Side-chain substitutions in a minibinder against a bacterial 1,4-alpha-glucan branching enzyme

The target is a bacterial 1,4-alpha-glucan branching enzyme, or possibly one domain of it: MSQSQTTTNHDEIRKWAEERQGRPAVVRTKGEGGILRIDFGEPEEAFDPIDWDEFFRIFDENDLAFLYQAKTSDGKSSRFNKFVERDRKG

The starting design is a 69-residue minibinder: SNPERARREFLRLLVQLAYDPMTIENKREVYRELLEVFGSYEKIVEFAKKNLTPVQFEKVMKAFKEIAQ

Modelled complex:
Amino acid sequence: MSQSQTTTNHDEIRKWAEERQGRPAVVRTKGEGGILRIDFGEPEEAFDPIDWDEFFRIFDENDLAFLYQAKTSDGKSSRFNKFVERDRKG
Amino acid sequence: SNPERARREFLRLLVQLAYDPMTIENKREVYRELLEVFGSYEKIVEFAKKNLTPVQFEKVMKAFKEIAQ
């Protein structure tokens, strides 16, 4: 069983992502605005890179929290992450 | 609740299905959430087709096929 953690701390999120070669991005769809993602370097035309300041502005404006795993169940580094609403855990 | 906030939440779930490496169990959980909100597979597909690019839509449909197997 993998252990998940949830955080709203910007430095924790940035450190987790950068340790895994992740970069902040938004995913374009047909609608207006972008969907926040951590881009791990796979080629994808729909990903627009942004800086961390813009990432965290959107993150806070949408009341998001970051659910992530440090390790897989077998102890290897995990890239699993998910954006959830902050009040959903209350 | 705000309809645009709900729409963004649903798009996040669909984008997750399209791009995130997930176990089949995690994909089924996301699908269950979508079913609870939309009420049917057909309505989920209609929403996805309307709001996602063709490439994104095909990735979501691939995920649904994996779930069905």
């Amino acid at each position: 069983m993998s252990q998940s953690q949830t955080t709203t701390n910007h430095d924790e999120i940035r450190k987790w992502a950068e340790e895994r070669q992740g970069r902040p991005a938004v995913v374009r769809t047909k609608g207006e605005g972008g969907i926040l993602r951590i881009d791990f370097g796979e080629p994808e035309e729909a990903f627009d890179p942004i800086d961390w300041d813009e990432f965290f502005r959107i993150f806070d404006e949408n009341d998001l929290a970051f659910l992530y795993q440090a390790k897989t169940s077998d102890g290897k580094s995990s890239r699993f992450n998910k954006f959830v609403e902050r009040d959903r855990k209350g | 609740s705000n309809p645009e906030r709900a729409r963004r939440e649903f798009l996040r779930l669909l984008v997750q299905l399209a791009y995130d490496p997930m176990t089949i169990e995690n994909k089924r959980e996301v699908y269950r959430e979508l079913l609870e909100v939309f009420g049917s597979y057909e309505k989920i597909v209609e929403f996805a087709k309307k709001n996602l690019t063709p490439v994104q839509f095909e990735k979501v449909m691939k995920a649904f096929k994996e779930i069905a197997q």

The site lies mainly on the target's strands, where Val27 and Ile35 offer a nonpolar surface, joined by Phe47 from a loop. Charged target residues, including Arg37, Glu44, Lys82 and Glu85, also line the site. The binder lays its first helix across this surface, while the stretch linking its third and fourth helices meets the target loop at Arg28, Thr29 and Lys30.

All structures and binding outcomes here are computed, not measured. Each round alters the parent sequence, meaning the best design so far, and is compared with it.

1. Glu9Arg/Asn26Gln is a predicted gain for binding. In the binder's first helix, Glu9 forms a salt bridge with target Arg88 but sits near the like charge of target Glu85. Arg9 gives up that bridge and rests against Glu85, while binder Glu33 loses its bridge to target Lys82. Position 26, in the second helix, only grazes target Phe80 with either side chain. Relief of charge repulsion is a plausible cause, although neither substitution is tested alone. Both enter the parent sequence.

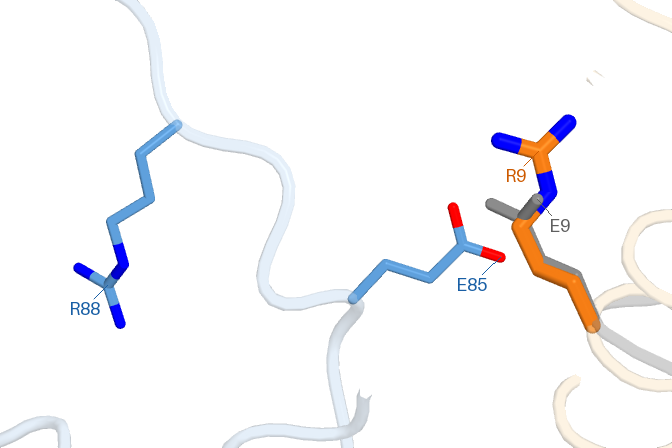
Glu9Arg beside target Glu85 and Arg88, with the old side chain in gray, the new one in orange and target residues in blue. These views use one predicted model apiece and draw its polar contacts as dashes; the text goes by what most predictions agree on, which may be fewer bonds.

2. Modelling Arg9Met/Arg12Lys suggests much poorer binding to the target. These first-helix positions keep their partners: Met9 lies against target Glu85, and Lys12 against target Ile35 and Phe83. Elsewhere, binder Thr53 loses contact with target Thr29. Removing a positive charge near Glu85 may matter, as may losing arginine's broad, flat tip at position 12, but this round cannot separate the two. Neither is kept.

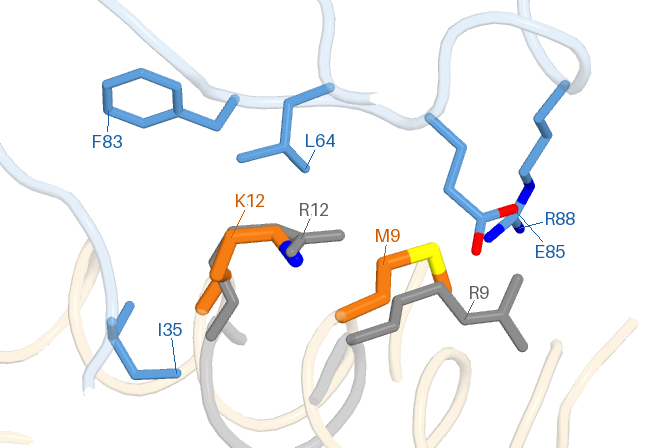
Arg9Met/Arg12Lys with target Ile35, Leu64, Phe83, Glu85 and Arg88.

3. As a result of Leu52Arg, predicted affinity falls sharply. Leu52, in the loop before the binder's fourth helix, sits against target Thr29, whereas arginine only skims Val27, Thr29 and Lys30. Binder Thr53 and Gln56 also lose their packing against Thr29, and a new hydrogen bond from binder Arg7 to the target Lys30 backbone does not compensate. A long, charged side chain probably unsettles this corner of the interface. Leu52 stays.

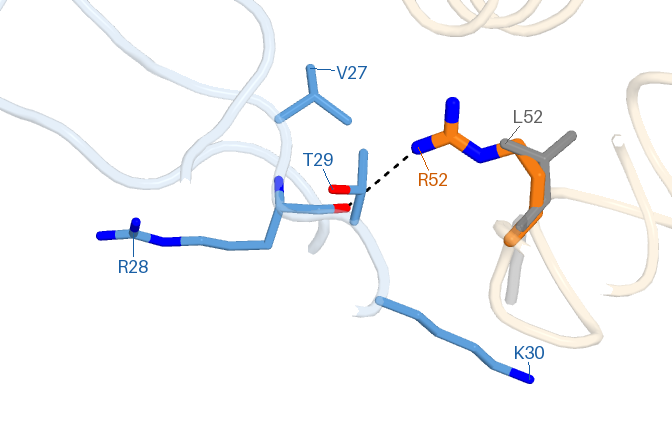
Leu52Arg with target Val27, Arg28, Thr29 and Lys30.

4. Following Arg5Glu, modelled binding is reduced. Arg5, early in the binder's first helix, forms salt bridges with target Asp63 and Glu85, while glutamate finds no lasting partner. The hydrogen bond from binder Arg8 to target Asn62 disappears too, as does the contact of binder Thr53 with target Thr29. The likely explanation is that an acidic patch attracts arginine and repels glutamate. The parent sequence keeps Arg5.

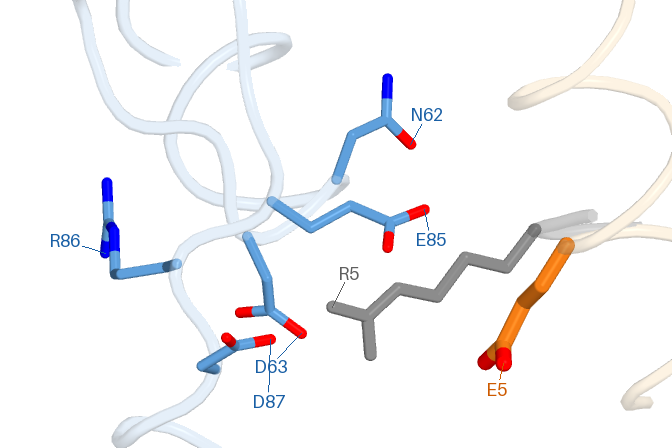
Arg5Glu with target Asn62, Asp63, Glu85, Arg86 and Asp87.

5. With Asp20Tyr, computed binding deteriorates relative to the parent sequence. Asp20, in the loop after the binder's first helix, makes a salt bridge with target Arg37. Tyrosine leans against that arginine instead, and binder Thr53 again parts from target Thr29. Aromatic rings can pair well with arginine, but here a bulky ring seems a poor exchange for a short polar side chain. The substitution is dropped.

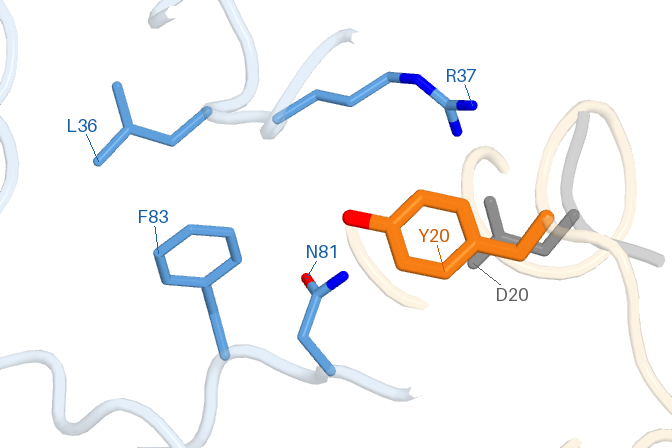
Asp20Tyr with target Leu36, Arg37, Asn81 and Phe83.

6. Gln56Thr is expected to strengthen the complex. Gln56, in the binder's fourth helix, hydrogen-bonds to the backbone of target Arg28 and lies against Thr29. Threonine gives up both contacts and only brushes target Val27 and Ala46, yet binder Lys59 gains a salt bridge with target Glu44. The shorter side chain may let the helix settle into a better position, so the benefit could arise at a neighboring residue. Thr56 joins the parent sequence.

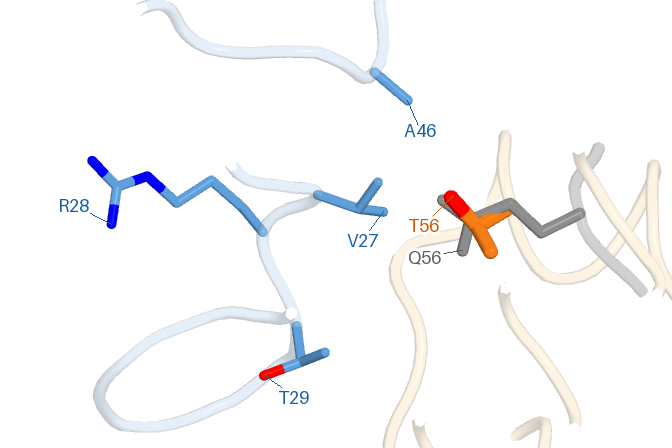
Gln56Thr with target Val27, Arg28, Thr29 and Ala46.

7. Thr53Ser is predicted to be roughly binding-neutral. Thr53, in the loop before the binder's fourth helix, rests on target Thr29, while serine makes only glancing contact with target Arg28 and Ala46. Serine retains the hydroxyl but lacks the methyl group, which suggests that threonine's extra packing contributes little here. The parent sequence is unchanged.

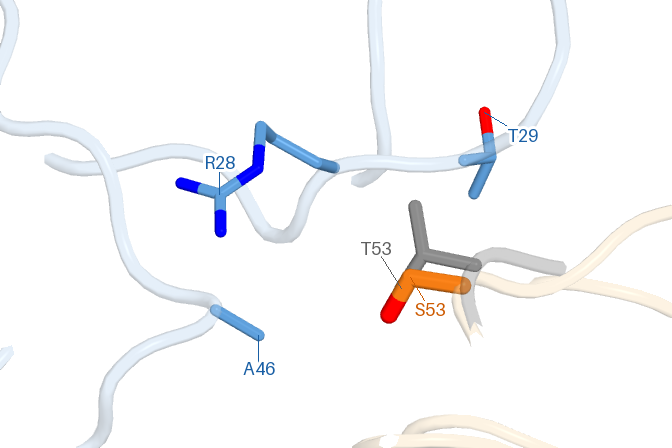
Thr53Ser with target Arg28, Thr29 and Ala46.

8. Modelling Thr56Ile suggests poorer binding. Isoleucine presses against target Val27 and Ala46, which threonine hardly reaches, and binder Leu52 regains contact with target Thr29. However, binder Tyr19 loses its contact with Val27. The larger nonpolar side chain may compete with Tyr19 for that surface. Taken with the glutamine result, this points to a preference for a small polar residue at position 56. Thr56 stays.

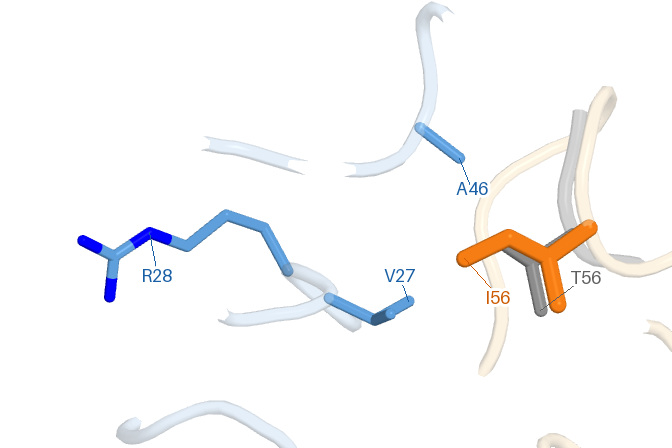
Thr56Ile with target Val27, Arg28 and Ala46.

9. As a result of Tyr19Asp, predicted affinity drops. Tyr19, at the end of the binder's first helix, spreads over target Val27, Glu44 and Phe47. Aspartate trades those contacts for a salt bridge with target Arg37. Binder Val15 also reaches Arg37, and binder Gln16 engages target Lys82 and the Asn81 backbone. These additions apparently cannot replace a ring covering a largely nonpolar patch, and Tyr19 is retained.

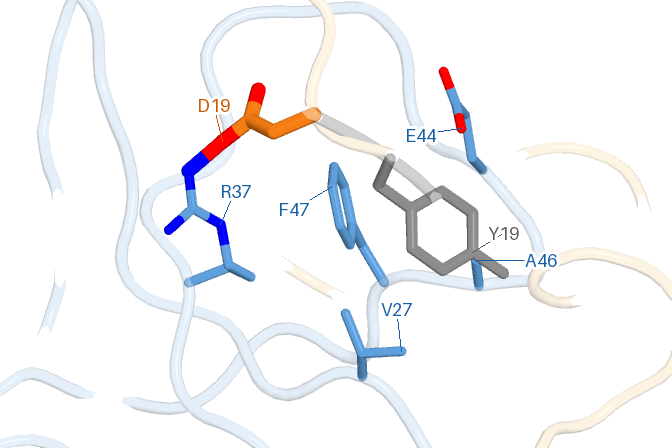
Tyr19Asp with target Val27, Arg37, Glu44, Ala46 and Phe47.

10. Following Tyr19Gln, modelled binding is greatly reduced. Glutamine still meets target Val27, and it contacts target Arg37 through both packing and a backbone hydrogen bond. It lacks tyrosine's contacts with target Glu44 and Phe47, however, and binder Lys59 loses its salt bridge to Glu44. A flexible amide seems unable to stand in for the ring, and the lost bridge may add to the cost. The variant is set aside.

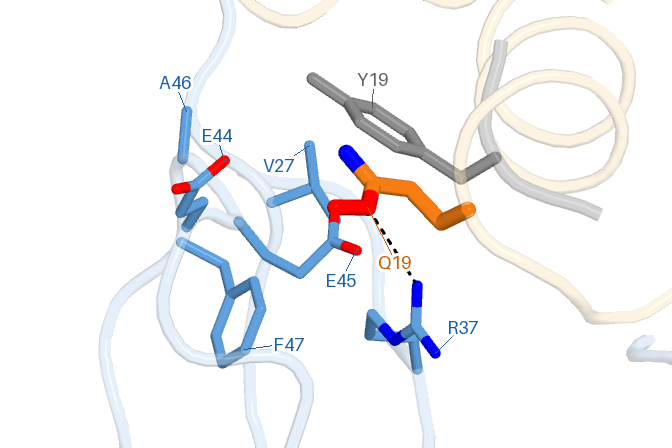
Tyr19Gln with target Val27, Arg37, Glu44, Glu45, Ala46 and Phe47.

11. With Tyr19Pro, computed binding falls below that of the parent sequence. Proline keeps contact with target Glu44 and Phe47 but not Val27, and its backbone hydrogen-bonds to target Arg37. Binder Val15 and Gln16 gain contacts with target Arg37 and Asn81, respectively. Like aspartate and glutamine, proline fails to span Val27 and Phe47 together, which may be tyrosine's advantage. Tyr19 remains.

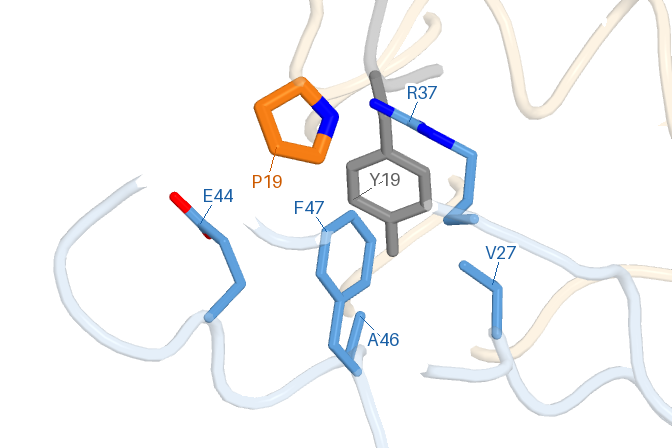
Tyr19Pro with target Val27, Arg37, Glu44, Ala46 and Phe47.

12. Arg8Glu is expected to leave the complex about as stable as before. In the binder's first helix, Arg8 hydrogen-bonds to target Asn62. Glutamate still touches Asn62 but loses the bond and brings a like charge near target Glu85. Meanwhile, the salt bridge to Glu85 passes from binder Arg5 to binder Arg9. Having another arginine within reach may cushion the charge reversal. The parent sequence keeps Arg8.

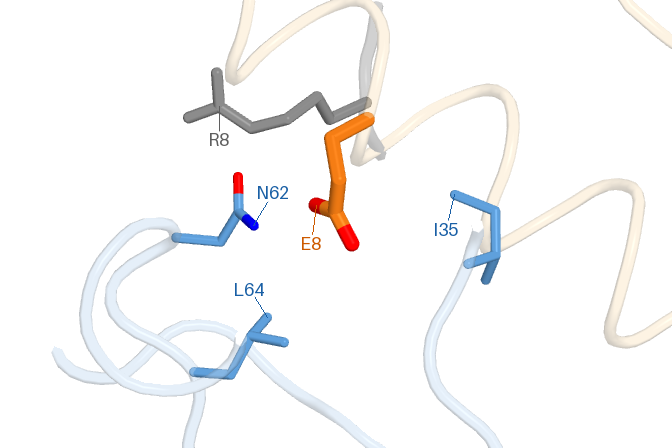
Arg8Glu with target Ile35, Asn62 and Leu64.

13. Arg12Tyr is approximately binding-neutral in the prediction. In the current parent sequence, Arg12 lies across target Ile35 and Phe83 and forms a salt bridge with Glu85. Tyrosine preserves the packing and replaces the bridge with a hydrogen bond to the Phe83 backbone. A positive charge therefore seems dispensable here if a large side chain supplies another polar link. With no clear gain, Arg12 stays.

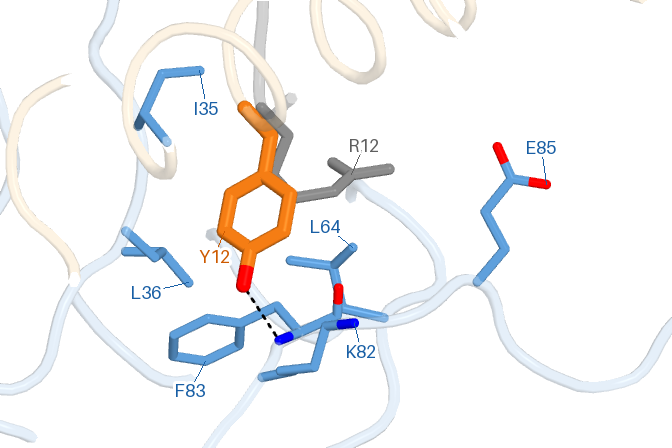
Arg12Tyr with target Ile35, Leu36, Leu64, Lys82, Phe83 and Glu85.

14. Modelling Arg5Met/Leu11Phe suggests far poorer binding. Binder Arg5 has a salt bridge to target Glu85 and a hydrogen bond to the target Arg86 backbone; methionine makes neither and scarcely reaches Glu85. Further along the first helix, Phe11 keeps leucine's contact with target Ile35 and adds Thr29. Losing the arginine is a plausible cost, in line with round 4, but the bulkier ring could also contribute. Both substitutions are discarded.

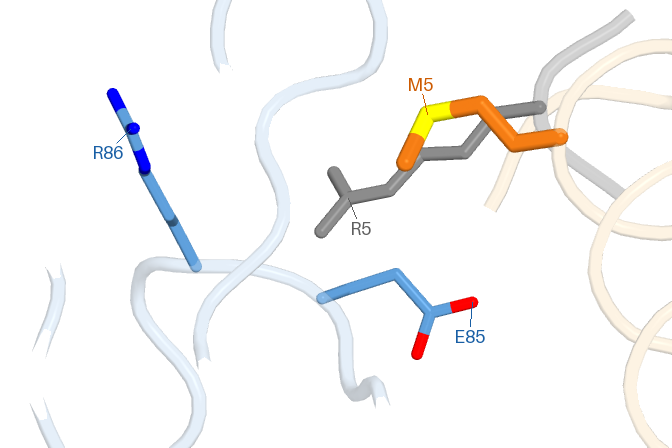
Arg5Met with target Glu85 and Arg86.

15. As a result of Arg12Lys, predicted affinity declines. Lysine remains against target Ile35 and hydrogen-bonds to the Phe83 backbone, but it loses arginine's packing against Phe83 and the salt bridge to target Glu85. Conserving the charge is evidently not enough, perhaps because lysine covers less surface. This substitution may thus explain part of the loss in round 2, although the parent sequence differs. It is not kept.

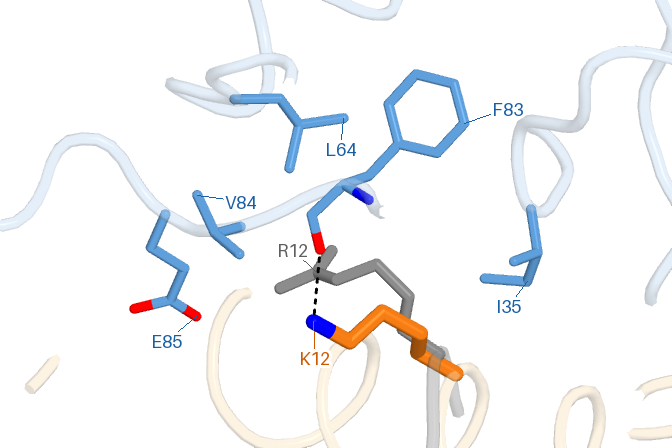
Arg12Lys with target Ile35, Leu64, Phe83, Val84 and Glu85.

16. Following Arg12His, modelled binding weakens. Histidine touches target Ile35 and Phe83 as arginine does, but nothing replaces the salt bridge to Glu85. Across the variants at binder position 12, a consistent reading is that the side chain needs both to cover these nonpolar residues and to make a polar bond. Arginine and tyrosine manage both, whereas lysine and histidine do only part of the job. Arg12 is retained.

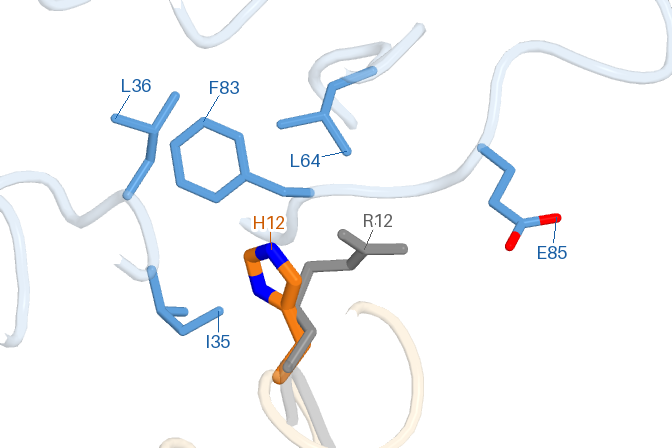
Arg12His with target Ile35, Leu36, Leu64, Phe83 and Glu85.

17. With Asp20Ser, computed binding improves over the parent sequence. Serine exchanges aspartate's salt bridge to target Arg37 for hydrogen bonds to Arg37 and the target Asn81 backbone. Nearby, binder Val15, Gln16 and Tyr19 gain packing against target Arg37, Lys82 and Ala46, respectively. A small, neutral hydrogen-bonding residue may let this end of the helix sit more snugly, which also fits the poorer result with tyrosine. Ser20 is carried forward.

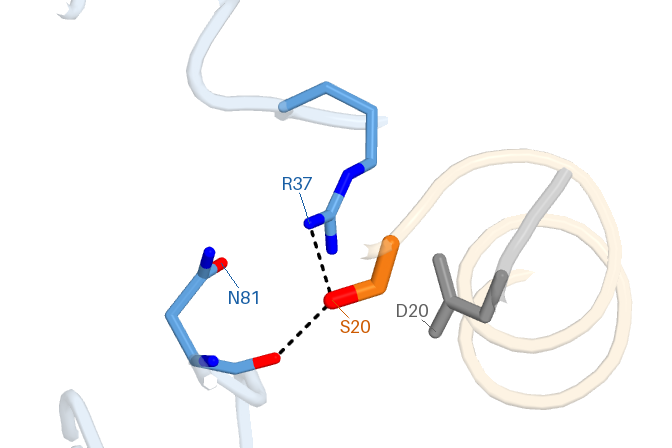
Asp20Ser with target Arg37 and Asn81.

18. Lys49Tyr is expected to leave the strength of the complex essentially unchanged. Position 49, in the binder's third helix, hydrogen-bonds to target Lys30 through its own backbone both before and after the substitution. The side chain takes no part in that bond, which probably explains the tolerance. Lys49 stays.

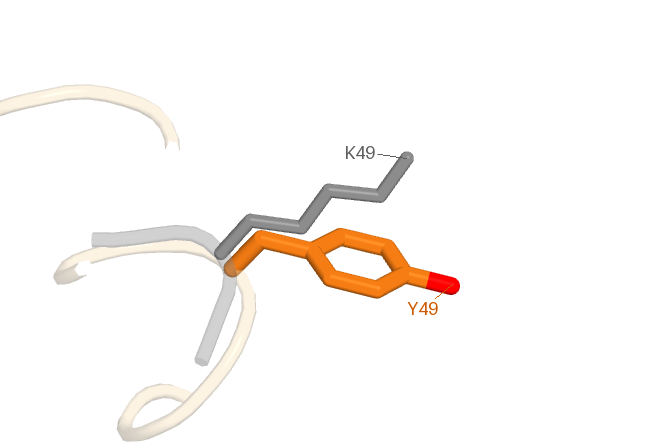
Lys49Tyr, with no target residue near enough to be drawn.

The best design in the series is the one from round 17, which carries Glu9Arg/Asp20Ser/Asn26Gln/Gln56Thr. It is predicted to bind far better than the starting design, and its interface is modelled with confidence.

Its sequence is: SNPERARRRFLRLLVQLAYSPMTIEQKREVYRELLEVFGSYEKIVEFAKKNLTPVTFEKVMKAFKEIAQ

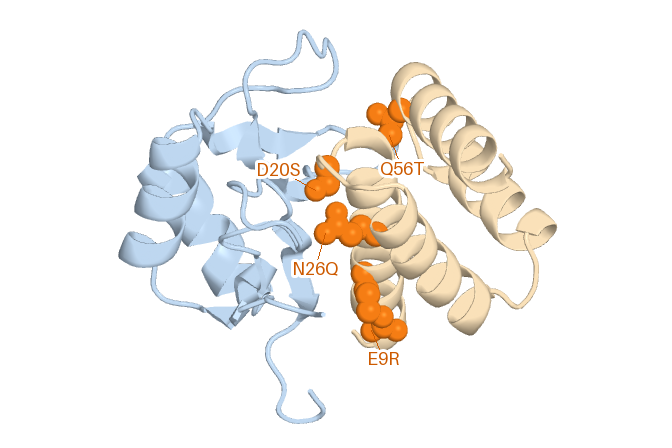
The final complex, with the target in pale blue, the binder in pale orange and the side chains that differ from the start as orange spheres.

For this target, the predictions favor a binder whose first helix covers the nonpolar surface and places positive charge beside the acidic patch. Binder Leu11 and Val15 lie over target Ile35, while Tyr19 spans target Val27 and Phe47 and outperforms aspartate, glutamine and proline. Binder position 12 does best with a large side chain that combines packing with a polar bond, either arginine or tyrosine. Near target Glu85, arginine is favored at binder position 5 and possibly at 9, although the evidence for Arg9, like that for Gln26, comes only from paired substitutions.

Around that core, the predictions favor small polar residues in the binder, serine at 20 and threonine at 56, along with leucine at 52. Binder positions 8, 49 and 53 tolerate the substitutions tried. The changes to avoid, by the same predictions, are an acid at 5, lysine or histidine at 12, loss of the ring at 19, added bulk at 20 or 56, and arginine at 52.